# Nanobody variants against Psb28

The target is the photosystem II reaction center protein Psb28: MKAVIQFIKGIEETTIPIINITRSTDGSTGTATFTFEDASIFYTIVSPESEITGMFLIDKEGTLSTRDINAKFIQGKPKTLQAIYIMKNAEAWDRFMRFMERYSDENDLTFIRA

The starting nanobody, numbered sequentially along its chain: EVQLVESGGGLVQPGGSLRLSCAASGFTSSDYAMGWFRQAPGQEREFVALISVDKGFTDYSDSAKGRFTISRDNAKNTVYLQMNSLKPEDTGVYFCAAGDFVVNHKRPEVYDYWGQGTQVTVSS

Predicted structure:
């Protein structure tokens, strides 16, 4: 199963986000902020019952998720989605890093880790 | 108190050369991805070059390939951009940037630290 991002289950988000990752000083916790400019989900026809209530990071190991998501509007139309994923311990950090390696590789993105 | 300080900018004729320096303090630059960006008036910051944490990876913009070389001197904690065969379109403010978790390195938003910039003007 390839590494993908979804806002609506079953619909892959194809816009590549800006991803900012910060790590605590002891290296055991962190925060990743995903910013999607002109997210593809905004241009995808979905049922009226569908709402964006979270972001799902999906790979062969399963699904990581966050409900910390916010949309920004320009002229009354949604333009930007921002999602914040928090890694509360070293295991969560390592799991997120494995997702990022897979996602980056599959989308031909550099991923440079210190 | 991370600081990046660029120097080496100036006025040069087309075809000339400049060597930019980015002196790092408050951290060890070899532990970071280090990049150069440039900005012309009224334009967004544009990727120029990257050197990875361990010198294992470098990349250049299409306009920089074959003319510019990024390098690192770990003893001086300094990154360099050697710019040869300069053209008027290379004119702009050149910024040094650093990040320790850099995803899609050509985007300026993924870098954590920035210098104040050094002006490069290529004028006939």
């Amino acid at each position: 199963m390839k590494a993908v991002i979804q806002f609506i289950k079953g619909i892959e988000e194809t816009t590549i986000p800006i991803i900012n990752i910060t790590r605590s000083t002891d290296g055991s916790t962190g925060t990743a902020t995903f910013t999607f400019e002109d997210a593809s989900i905004f241009y995808t026809i979905v049922s009226p019952e569908s709402e964006i209530t979270g972001m799902f990071l999906i790979d062969k190991e399963g699904t990581l998720s966050t409900r910390d998501i916010n949309a920004k509007f320009i002229q009354g139309k949604p333009k930007t989605l921002q999602a914040i994923y928090i890694m509360k311990n070293a295991e969560a950090w390592d799991r997120f890093m494995r997702f990022m390696e897979r996602y980056s590789d599959e989308n031909d993105l550099t991923f440079i880790r210190a | 108190e991370v600081q990046l300080v660029e120097s080496g900018g100036g006025l040069v004729q087309p075809g000339g050369s400049l060597r930019l320096s980015c002196a790092a303090s408050g951290f060890t630059s070899s532990d970071y991805a280090m990049g150069w960006f440039r900005q012309a008036p009224g334009q967004e910051r544009e990727f120029v070059a990257l050197i990875s944490v361990d010198k294992g990876f470098t990349d250049y913009s299409d306009s920089a390939k074959g003319r510019f070389t990024i390098s690192r001197d770990n003893a001086k904690n300094t990154v360099y951009l050697q710019m040869n065969s300069l053209k008027p379109e290379d004119t702009g403010v050149y910024f040094c940037a650093a990040g320790d978790f850099v995803v899609n390195h050509k985007r300026p938003e993924v870098y954590d630290y920035w210098g104040q910039g050094t002006q490069v003007t290529v004028s006939s």

All structures and outcomes here come from computational predictions of the binding interface, not from measurements.

1. Q: What does D100→L + F101→L do in the nanobody's CDR3 loop? D100 shares a backbone hydrogen bond with target A114, while F101 rests against target I21, R23, W93 and R113. A: The variant is predicted to bind far worse than the start, and cannot be placed reliably on the target. Leucine may be a poor substitute for a broad aromatic ring, though either substitution could be responsible.

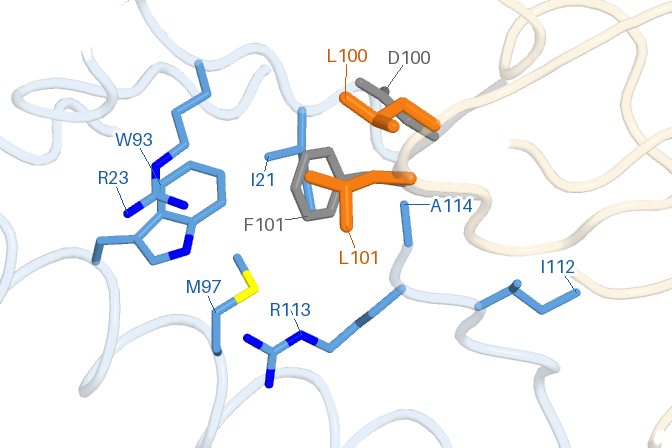
D100→L + F101→L near target I21, R23, W93 and A114, with old side chains in gray, new ones in orange and target residues in blue. Dashes in these pictures mark polar contacts in a single prediction; the text follows the consensus of the predictions, so the two can differ.

2. Q: How does A33→L + F101→R fare? A33 in CDR1 touches target I112, and F101 occupies the site around target I21 and W93. A: It comes out far behind the start in the prediction, with no dependable binding arrangement. A positive charge may be unwelcome beside target R23 and R113, and leucine may crowd I112.

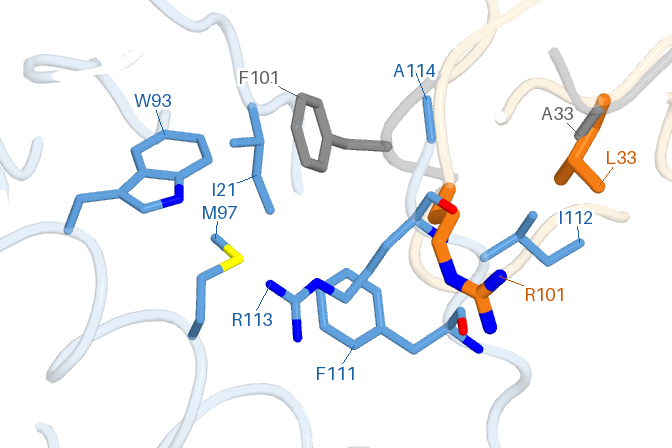
A33→L + F101→R laid onto the earlier design's pose, near target I21, W93, I112 and R113.

3. Q: What about D100→E alone? This keeps the negative charge but lengthens the residue whose backbone bonds to target A114. A: It is expected to help greatly, and the variant becomes the best design so far. E100 loses that hydrogen bond and only grazes target I112, R113 and A114. The longer side chain might position its charge more comfortably, but the contacts do not explain so large a gain.

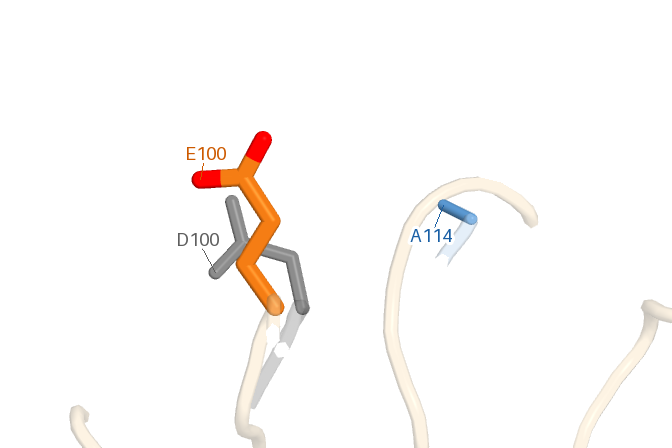
D100→E beside target A114.

4. Q: With E100 in place, what follows from L50→F + F57→Y in CDR2? Both original residues lean on target I112, and F57 also meets T110. A: Predicted binding is far worse than for the best design so far, and the nanobody's position becomes uncertain. Both substitutions add bulk around target I112, where there may be little spare room.

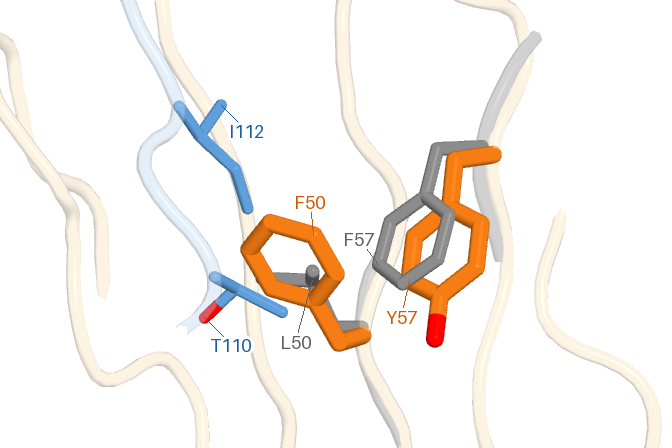
L50→F + F57→Y overlaid on the earlier design's pose, with target T110 and I112.

5. Q: What happens with F57→Y + E100→P? F57 covers target T110 and I112, while E100 brushes the target's last three residues. A: The pair is expected to hurt badly, and no convincing complex emerges. Proline may restrict the CDR3 backbone, but tyrosine's added hydroxyl, shared with the previous variant, could also be the problem.

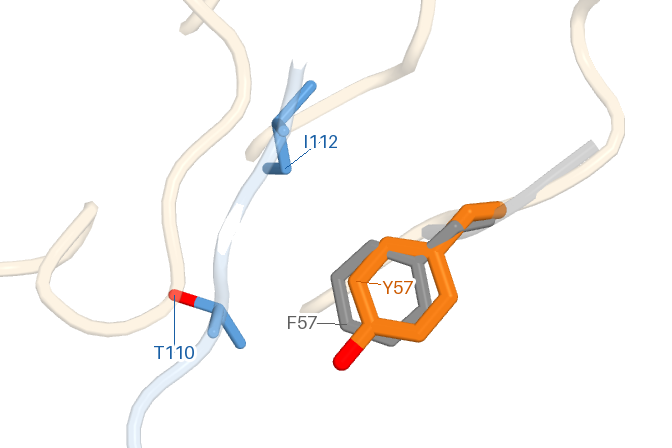
F57→Y on the earlier design's pose, beside target T110 and I112.

6. Q: What is the effect of A33→V + V102→F? A33 sits against target I112, and V102 in CDR3 pairs its backbone with that same residue. A: This variant falls far behind in the prediction and has no trustworthy placement. Backbone hydrogen bonds need a close approach, which either larger side chain could obstruct.

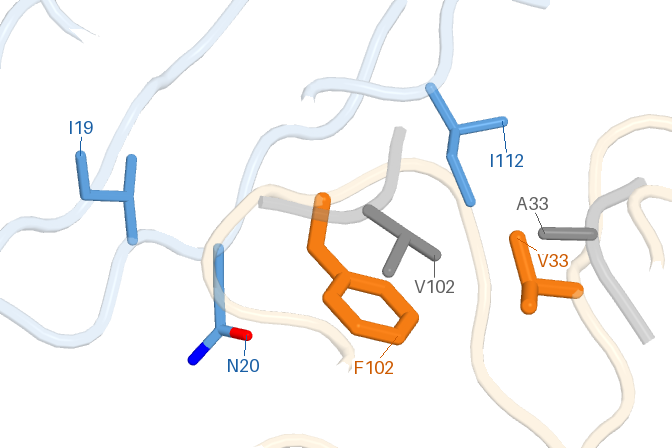
A33→V + V102→F near target I19, N20 and I112.

7. Q: How does CDR3 respond to V103→Y + N104→H? V103 nestles among target I19, M100 and F111, while N104 touches target L109 and bonds backbone to backbone with T110. A: The variant is predicted to bind much worse, with its contacts left unresolved. Tyrosine may be too large for valine's hydrophobic niche, although histidine's share cannot be separated out.

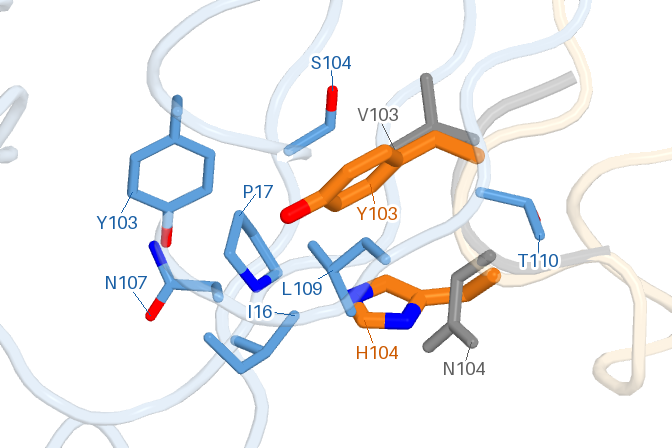
V103→Y + N104→H laid onto the earlier design's pose, near target P17, Y103, L109 and T110.

8. Q: Where does S52→A + F101→G lead? S52 in CDR2 lightly touches target I112, and F101 spans target I21, R23, W93 and R113. A: It comes out far behind, and the prediction offers no reliable bound structure. Glycine removes the whole ring and loosens the loop, plausibly a greater cost than losing serine's hydroxyl.

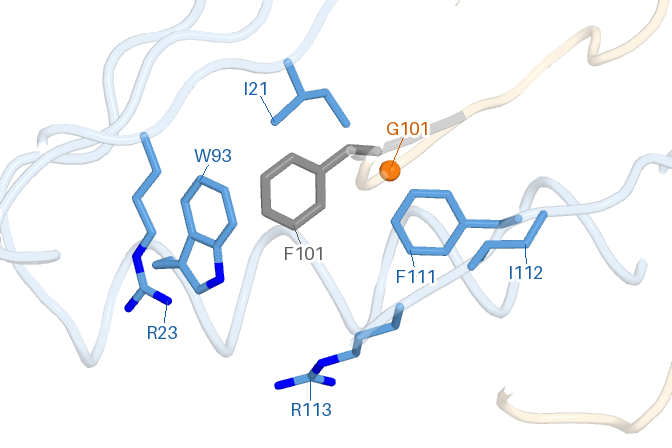
F101→G among target I21, R23, W93 and R113.

9. Q: What do two serines, G99→S + F101→S, do in CDR3? G99 has no consistent target partner, whereas F101 lies against target W93 and its neighbors. A: They are expected to hurt severely, leaving the binding geometry in doubt. A small polar side chain probably cannot cover the ring's surface, and replacing glycine may also reshape the loop.

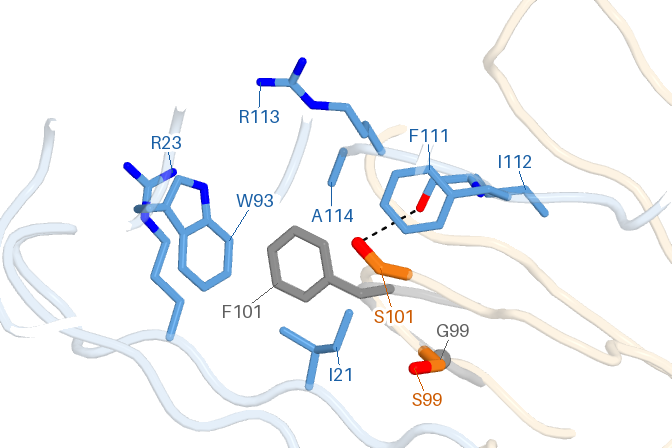
G99→S + F101→S near target I21, R23, W93 and R113.

10. Q: How does Y32→H + K55→G compare? Y32 in CDR1 just reaches target A114, and K55 in CDR2 makes no lasting target contact. A: It comes out ahead in the prediction, so both substitutions join E100 in the best design so far. Neither new residue steadily touches the target, but nanobody V53 now settles against target R113. The benefit may come indirectly from a shift in the loops, and cannot be assigned to either substitution alone.

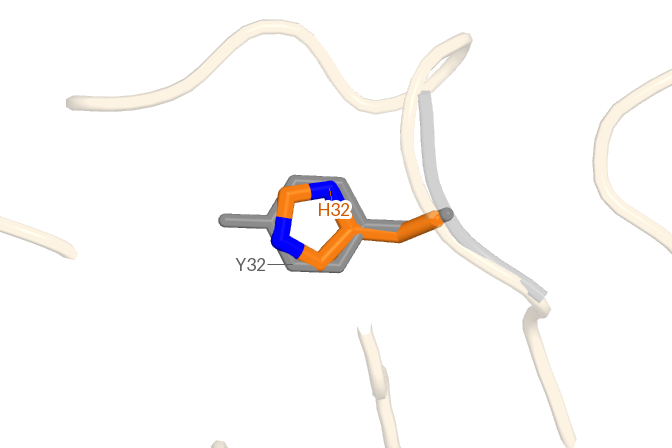
Y32→H, with no target residue close enough to be drawn.

11. Q: What does V103→W do by itself? The valine contacts target I19, M100 and F111. A: This single substitution is predicted to make binding far worse, and no clear docking arrangement remains. Together with the tyrosine variant, it suggests that this hydrophobic site has room for a compact side chain but not a large aromatic one.

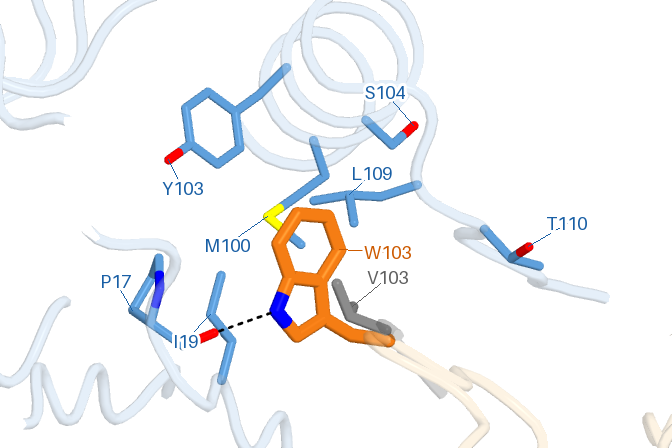
V103→W near target P17, I19, M100 and L109.

12. Q: What comes of V53→S + F101→N? V53 in CDR2 rests on target R113 and A114, and F101 on target I21, R23, W93 and R113. A: The prediction puts this variant far behind. S53 has no steady contact, while N101 keeps only target I21 and adds a hydrogen bond to the A114 backbone. Nanobody E100 also gains a backbone bond to A114, and nanobody R107 loses its bond to target P17. The new hydrogen bonds apparently cannot repay the lost packing.

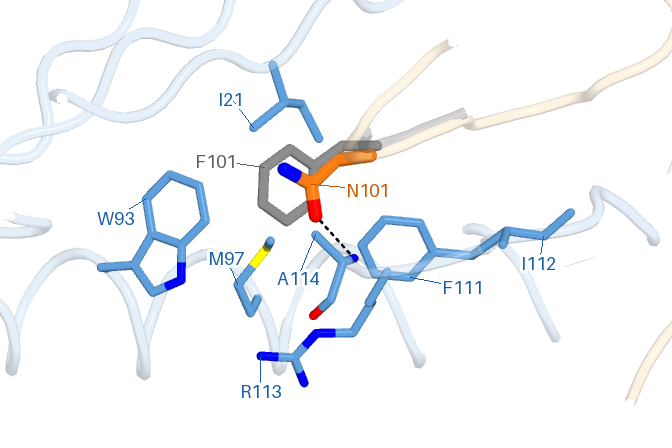
F101→N beside target I21, W93, R113 and A114.

13. Q: What about S29→F + R107→L? S29 in CDR1 has no regular target contact, while R107 in CDR3 lies against target I18 and hydrogen-bonds to the backbones of I16 and P17. A: The variant is predicted to bind better, and both substitutions are carried forward. F29 finds no steady partner, and L107 gives up the hydrogen bonds and merely skims target I18. These contacts do not explain the gain or show which substitution supplies it.

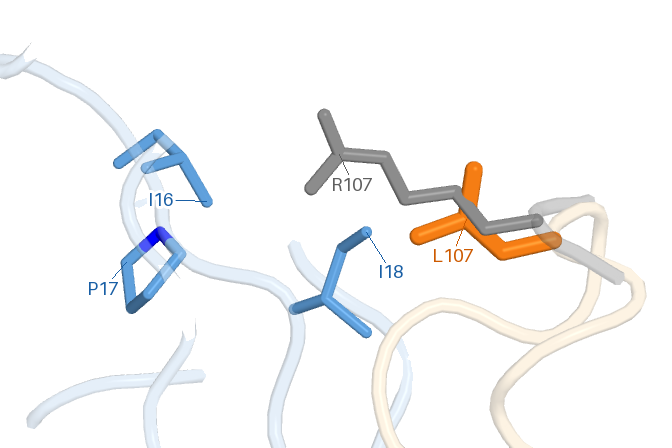
R107→L alongside target I16, P17 and I18.

14. Q: How does F101→N fare on its own? In the best design so far, the ring still meets target I21, R23, W93 and R113. A: It is expected to hurt greatly. N101 retains target I21 and W93 but loses both arginines, and nanobody V53 slips off target R113, though E100 gains a backbone bond to target A114. As every replacement tried here suggests, the site seems to prefer a broad, flat, nonpolar side chain.

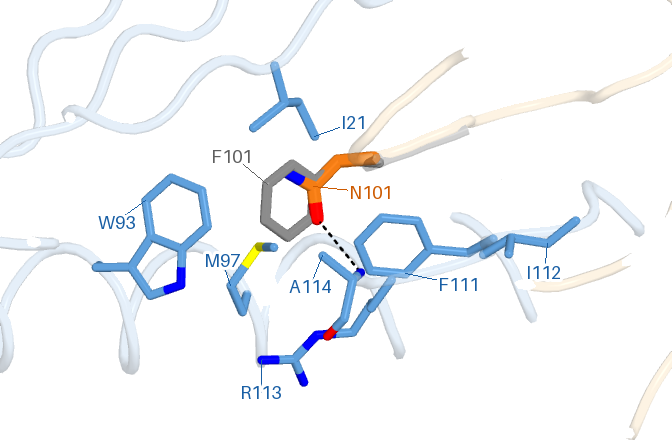
F101→N near target I21, W93, R113 and A114.

15. Q: What results from A33→I + E100→W? A33 contacts target I112, and E100 lightly touches target I112, R113 and A114. A: The variant is predicted to bind far worse, with no well-defined position on the target. Crowding is plausible at either site. Every enlargement of A33 has fared poorly, but always alongside another substitution.

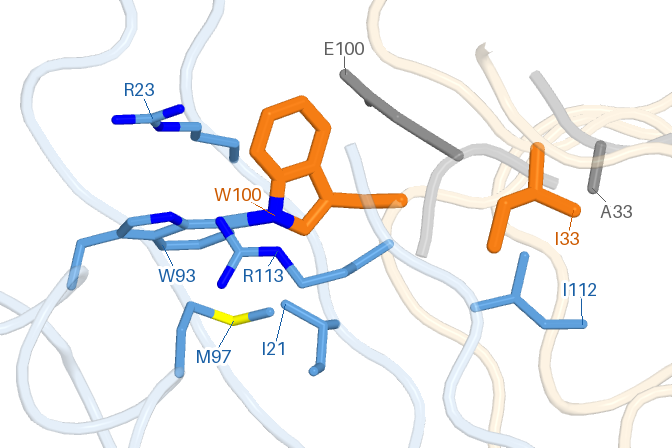
A33→I + E100→W near target R23, W93, I112 and R113.

16. Q: What does D31→E do in CDR1? The aspartate makes only glancing contact with target A114. A: Predicted binding is essentially unchanged, so D31 stays. E31 has no persistent target contact, suggesting that the length of this peripheral acidic side chain matters little.

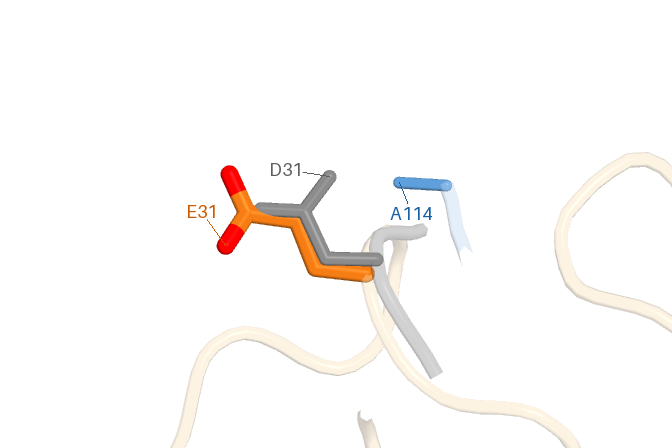
D31→E near target A114.

The best design overall is variant 13, which carries S29→F + Y32→H + K55→G + D100→E + R107→L and is predicted to bind far better than the start, with a confidently modelled interface: EVQLVESGGGLVQPGGSLRLSCAASGFTFSDHAMGWFRQAPGQEREFVALISVDGGFTDYSDSAKGRFTISRDNAKNTVYLQMNSLKPEDTGVYFCAAGEFVVNHKLPEVYDYWGQGTQVTVSS

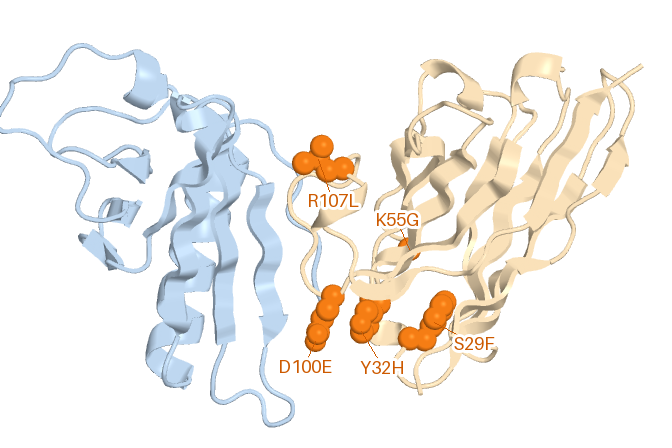
The whole final complex, with the target in pale blue, the nanobody in pale orange and side chains that differ from the start as orange spheres.

The predictions favor a nanobody whose CDR3 runs along the target's C-terminal loop, with V102 and N104 bonding backbone to backbone with target I112 and T110. Two side chains have the clearest support, each from a single substitution. Position 101 favors phenylalanine's aromatic ring against target I21, R23, W93 and R113, and position 103 favors compact, hydrophobic valine among target I19, M100 and F111. Nanobody H105 adds hydrogen bonds to target T110, while nanobody E109 meets target I18 and N20.

Around this core, nanobody A33, L50 and F57 give target I112 a nonpolar surround, and nanobody V53 covers target R113 and A114. Keeping these residues looks prudent, although they were only changed in pairs. At nanobody position 100, glutamate is strongly favored over aspartate despite its light contacts.

The predictions argue against small, polar or charged replacements for F101, large aromatics at V103 and, less certainly, extra bulk around target I112. They also discourage trading away packing for an additional hydrogen bond.